Scientist: The binder covers a mostly helical surface of a MarR family transcriptional regulator, where acidic side chains surround hydrophobic patches.

The target is MIDSKRDKLFEEIMQAGREESRLSILFRNLIAEKVGSNITDQECMDFLMEMGKATPGDLARITGLTTGAITSVIDRLERAGFVKRERDTKDRRKVFVKPIAGSAEKAEKVYSSFVEDMLQYMDKYSDSELELIRDHYQNMAKIFARQIEKLNQEK

The starting design, an 88-residue minibinder, is MSAREEIRALVERGSPEDLRRAAELLVRAAKEGLRQFGPQFYVPLELAKRALERYREPGVQEALRDLVDIVFDKIERLERIQAAAARR

Colleague: Every structure and binding outcome here is predicted, and none is measured.

Scientist: Take the binder edits G38N, E46D and Q82Y. Gly38 grazes target Met49, and Glu46 lies against Ser112, Val115, Glu116 and Leu119. Gln82 hydrogen-bonds to the backbone of Met49 and Glu50. Could these edits boost predicted binding?

Colleague: No, they likely reduce it, and no reliable pose emerges. Aspartate keeps a negative charge near target Glu116, and tyrosine may not reproduce glutamine's bonds, but the causes are inseparable.

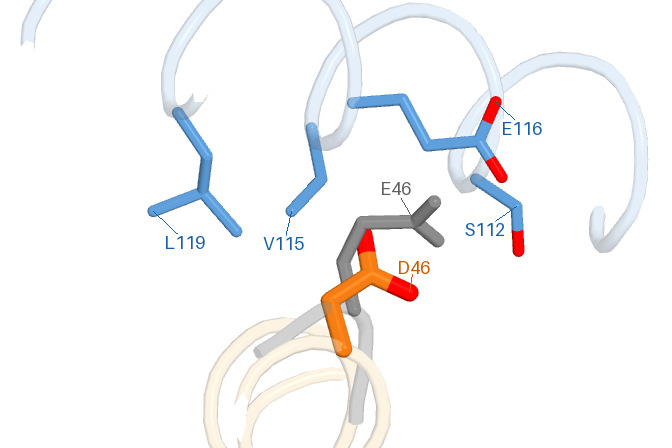
E46D beside target Ser112, Val115, Glu116 and Leu119, with the old side chain gray, the new one orange and the target's residues blue. Only one of the repeated predictions is pictured each time, with dashes for its possible hydrogen bonds; a bond that most other predictions lack is treated as absent in the text.

Scientist: Binder Pro39, in helix 3, rests on target Asp46. How would you characterise P39M?

Colleague: Very favourable: predicted binding improves greatly, making this the parent, the design we build on. Met39 reaches target Tyr111, probably because its long, flexible side chain suits an aromatic surface. Binder Leu34 and Arg35 also gain contacts with Glu105 and Gly102, respectively.

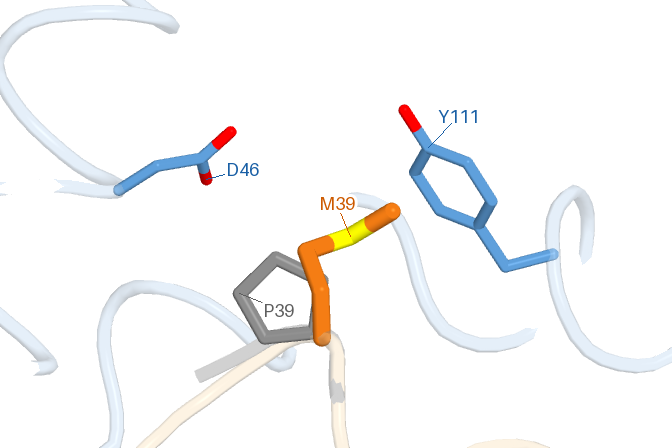
P39M with target Asp46 and Tyr111.

Scientist: How do L45F, K49R, A85D and A86V change predicted affinity? The old residues only brush the target: Leu45 at Glu108, Lys49 at Glu108 and Ser112, Ala85 at Met51, and Ala86 at Lys53.

Colleague: They probably lower it sharply, leaving no dependable pose. Added bulk or a charge beside target Met51 may interfere, though such light contacts explain little.

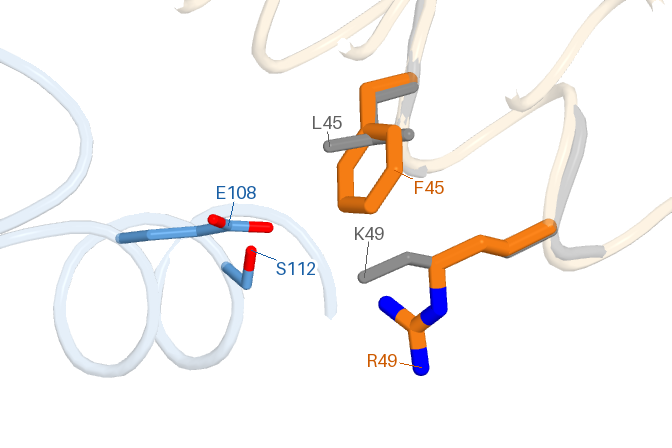
K49R and L45F, laid onto the parent's pose, with target Glu108 and Ser112.

Scientist: Binder Gln40 has no lasting target contact. Would Q40K likely compromise the hold?

Colleague: Yes, severely, in the prediction. The binder has no convincing placement, and the contacts do not say why.

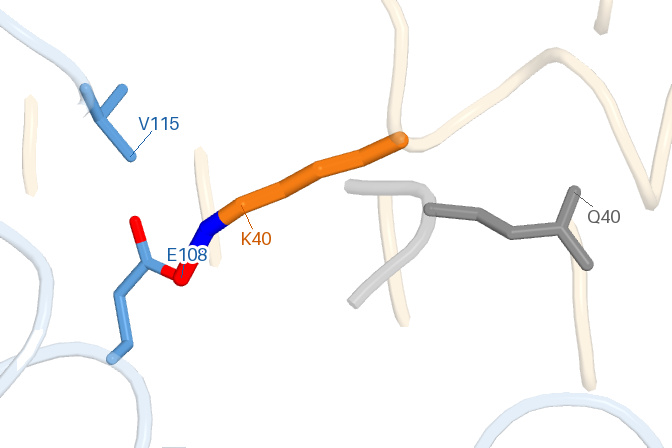
Q40K with target Glu108 and Val115.

Scientist: Could Q40K together with R35H and A85V boost predicted binding? Binder Arg35 lies on target Ala101, Gly102 and Glu105, with a backbone bond to Gly102. Gln40 is still free, and Ala85 skims Met51.

Colleague: Yes, it likely does, and all three edits enter the parent. His35 keeps those contacts and adds hydrogen bonds to Glu105 and the Gly102 backbone. Lys40 meets target Glu50, while Val85 covers Met51 and Lys53. The credit cannot be divided here, but lysine's effect evidently depends on its context.

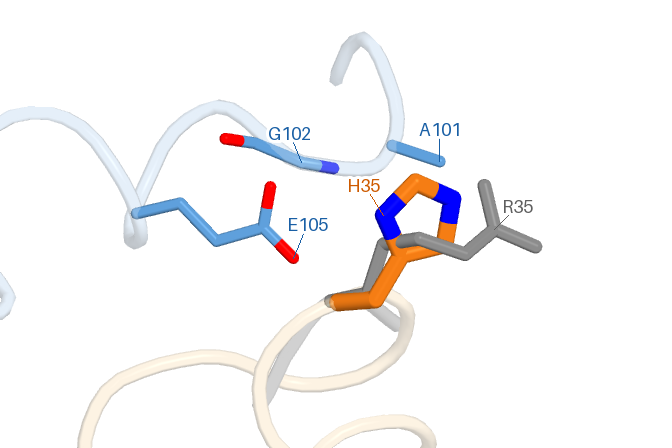
R35H with target Ala101, Gly102 and Glu105.

Scientist: Characterise F37Y, G38H, R50K and L78H. Binder Phe37 and Gly38 graze target Met49, with Gly38 also near Ala104. Arg50 lies on Leu119 and pairs with Asp123, and Leu78 touches Glu50.

Colleague: Very unfavourable: predicted binding suffers badly, with no trustworthy pose. The binder's loop may lack room for histidine at 38, or lysine may reach Asp123 less well.

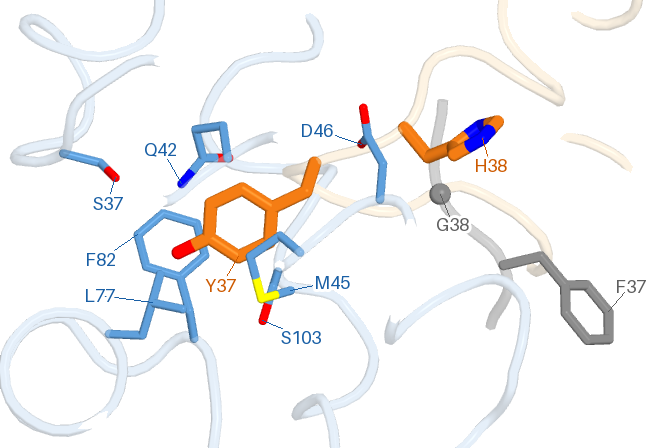
F37Y and G38H, laid onto the parent's pose, with target residues including Gln42, Met45, Asp46 and Ser103.

Scientist: How do M39R, Y42W, L47N and Q82E change predicted affinity? Binder Met39 touches target Asp46 and Tyr111. Tyr42 bonds to the Ala104 backbone and lies on Glu108 and Tyr111. Leu47 meets Leu119, and Gln82 keeps its backbone bonds.

Colleague: They probably lower it greatly, and the pose becomes uncertain. Any could matter: tryptophan lacks tyrosine's hydroxyl, glutamate cannot donate bonds to backbone carbonyls, and arginine and asparagine replace hydrophobic side chains.

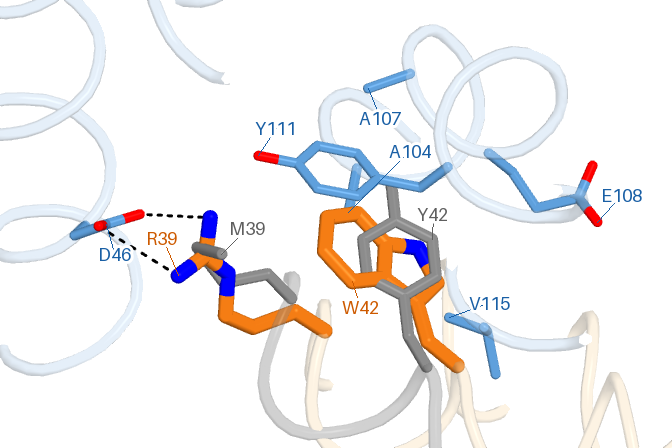
Y42W and M39R with target residues including Asp46, Ala104, Glu108 and Tyr111.

Scientist: Would K31I, Y42H and Q82F likely compromise the hold? Binder Lys31 lightly contacts target Glu105 and Glu108, while Tyr42 and Gln82 bond to the target backbone as before.

Colleague: Yes, heavily, by prediction, and no pose is credible. Histidine may fall short of Ala104, and phenylalanine's side chain offers no hydrogen bond donor.

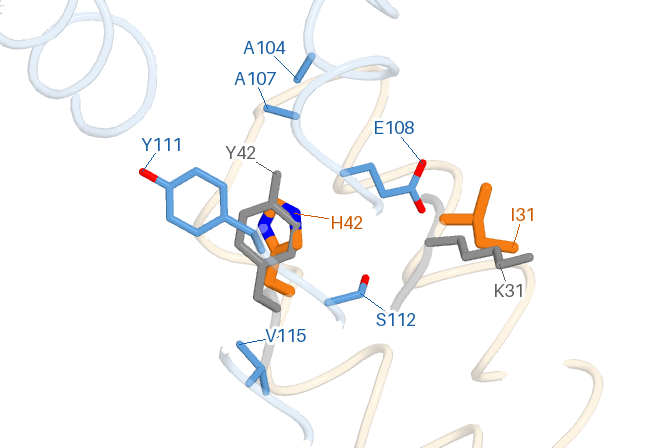
Y42H and K31I with target residues including Ala104, Glu108 and Tyr111.

Scientist: Binder Arg20, in helix 2, makes no steady contact with the target. Could R20K boost predicted binding?

Colleague: No, binding likely stays level, and the parent stands. Lysine is just as detached and keeps the charge, which presumably explains it.

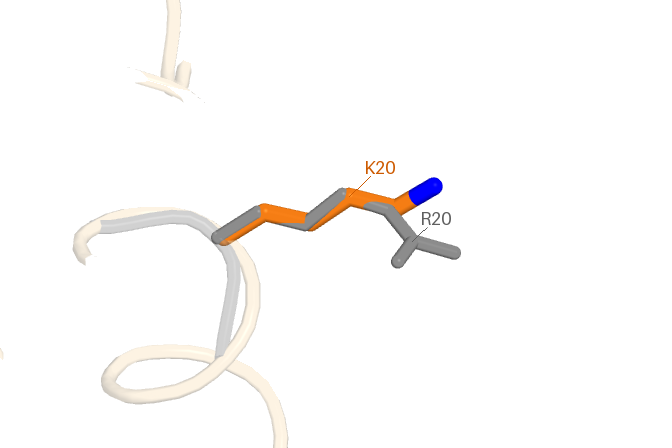
R20K, with no target residue near enough to draw.

Scientist: Characterise the reversal H35R. Binder His35 sits on target Ala101, Gly102 and Glu105, bonding to the last two.

Colleague: Unfavourable: predicted binding suffers. Arginine keeps the packing and the backbone-to-backbone bond but loses the additional hydrogen bonds, and binder Met39 leaves target Asp46. This isolates a benefit of histidine, whose compact ring probably positions its nitrogens better here.

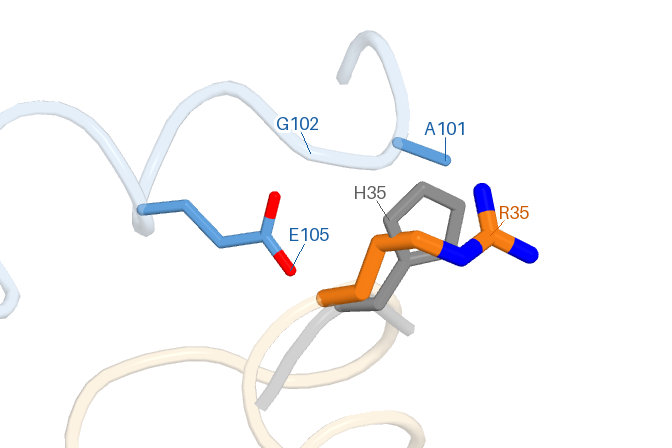
H35R with target Ala101, Gly102 and Glu105.

Scientist: How do L45I, E46V, V60A and R77N change predicted affinity? Binder Leu45 brushes target Glu108. Glu46 bonds to Ser112, touches Val115 and lies near Glu116. Val60 and Arg77 have no stable target contacts.

Colleague: They probably raise it, and this variant becomes the parent. Val46 nestles against Ser112, Val115 and Glu116, while the other new residues touch little or nothing. Binder Lys31 gains a salt bridge to Glu108, although Met39 leaves Tyr111. Removing repulsion between glutamates is a plausible reason, but that edit is not isolated.

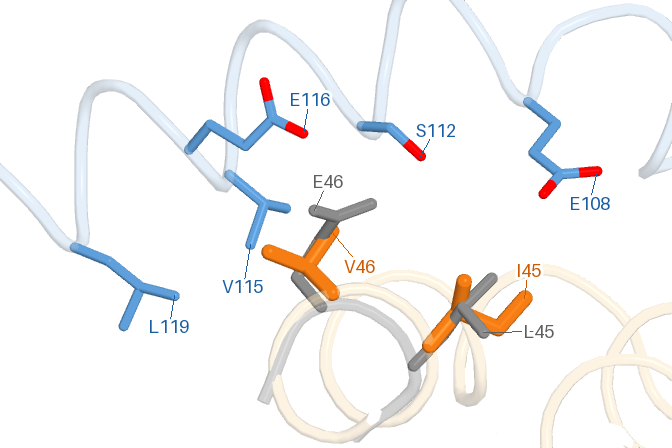
E46V and L45I with target Glu108, Ser112, Val115, Glu116 and Leu119.

Scientist: Would H35F, V46I and R88K likely compromise the hold? His35 and Val46 sit as just described, and binder Arg88 forms a salt bridge with target Asp58.

Colleague: Yes, the predicted hold weakens greatly. Ile46 adds contact with target Leu119, but Phe35 loses the Glu105 bond and Lys88 lets go of Asp58. The lost polar interactions may outweigh the extra packing.

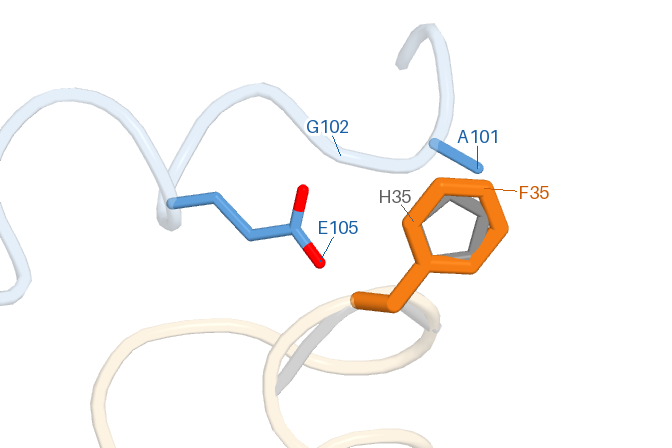
H35F with target Ala101, Gly102 and Glu105.

Scientist: Could H35K, F37N, L47I and I81R boost predicted binding? Binder His35 bonds to target Glu105, Phe37 skims Met49 and Glu50, Leu47 rests on Leu119, and Ile81 on Met51.

Colleague: No, they likely reduce it sharply. Asn37 bonds to the target backbone at Ile100, Ser103 and Ala104, and Arg81 pairs with Glu50. However, Lys35 loses the Glu105 bond, Ile47 scarcely reaches Leu119, and binder positions 81 and 82 both leave Met51. The new polar contacts apparently cannot compensate.

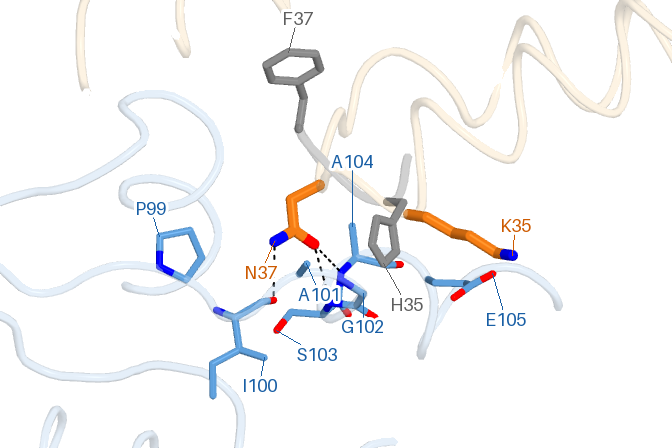
H35K and F37N with the target stretch from Pro99 to Glu105.

Scientist: Characterise L34Q, Y42S and R88N. Binder Leu34 covers target Ala104, Glu105 and Glu108. Tyr42 holds the Ala104 backbone, Glu108 and Tyr111, and Arg88 pairs with Asp58.

Colleague: Unfavourable: predicted binding declines. Gln34 retains only Glu108, Ser42 only Tyr111, and Asn88 nothing steady. Binder Met39 gains contacts, but Lys31 and His35 lose their glutamate partners, suggesting that this patch loosens.

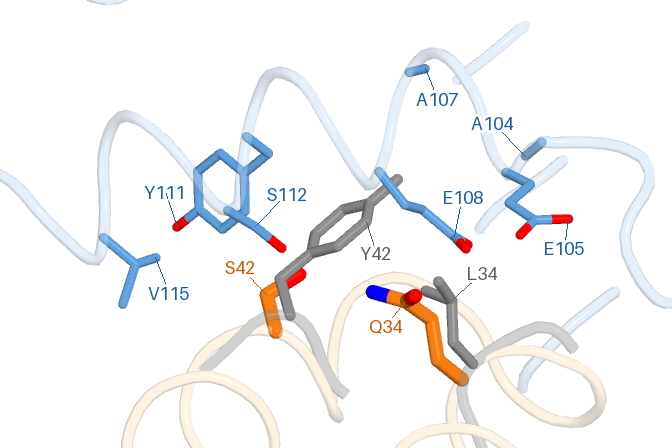
Y42S and L34Q with target residues including Ala104, Glu105, Glu108 and Tyr111.

Scientist: How do M39F, R50E, Q82K and R88K change predicted affinity? Binder Met39 touches target Asp46, Arg50 pairs with Asp123, Gln82 bonds to the Met49 and Glu50 backbone, and Arg88 pairs with Asp58.

Colleague: They probably lower it steeply, with no reliable pose. Glutamate facing target Asp123 would turn attraction into repulsion, though the other edits may contribute.

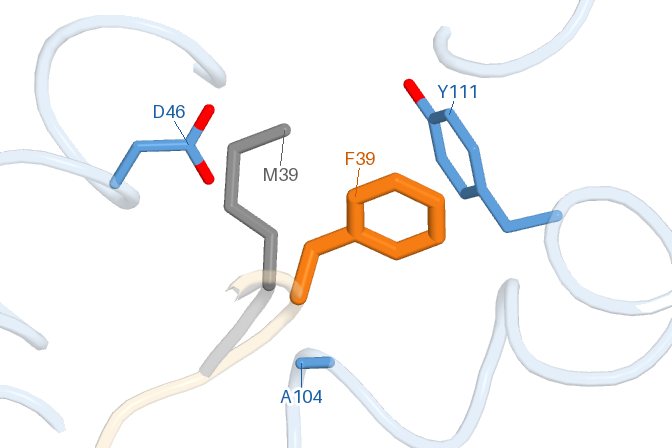
M39F, laid onto the parent's pose, with target Asp46, Ala104 and Tyr111.

Scientist: Which design is best overall?

Colleague: The one carrying R35H, P39M, Q40K, L45I, E46V, V60A, R77N and A85V. It is predicted to bind far better than the start, with a confidently modelled interface.

Its sequence is MSAREEIRALVERGSPEDLRRAAELLVRAAKEGLHQFGMKFYVPIVLAKRALERYREPGAQEALRDLVDIVFDKIENLERIQAAVARR

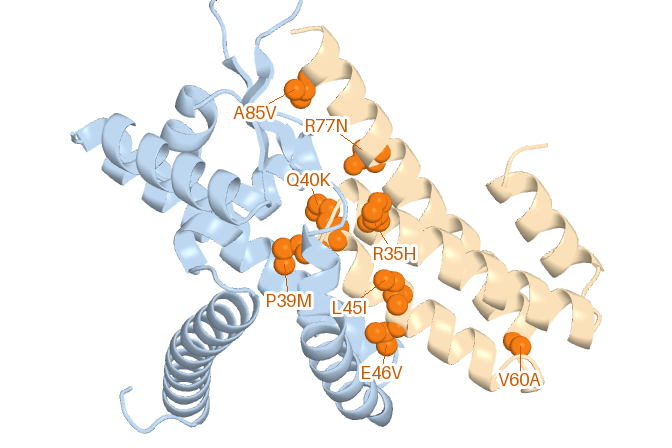
The final complex, with the target pale blue, the binder pale orange and side chains that differ from the start as orange spheres.

Scientist: What does this target want from a binder?

Colleague: The predictions most directly favour methionine over proline at binder position 39, and histidine over arginine at 35, where it bonds to target Glu105. Evidence elsewhere comes from grouped edits and contacts. It favours hydrophobic side chains: Leu34 at target Ala104, Val43 and Val46 at Val115, Leu47 at Leu119, and Ile81 and Val85 at Met51. Binder Tyr42 and Gln82 supply bonds to the target backbone, while Lys31, Arg50 and Arg88 pair with target Glu108, Asp123 and Asp58.

The predictions argue against acids facing target Glu116 or Asp123, replacing Tyr42 or Gln82, enlarging Gly38, and trading hydrophobic packing for polar contacts. They also caution against Q40K without its accompanying edits.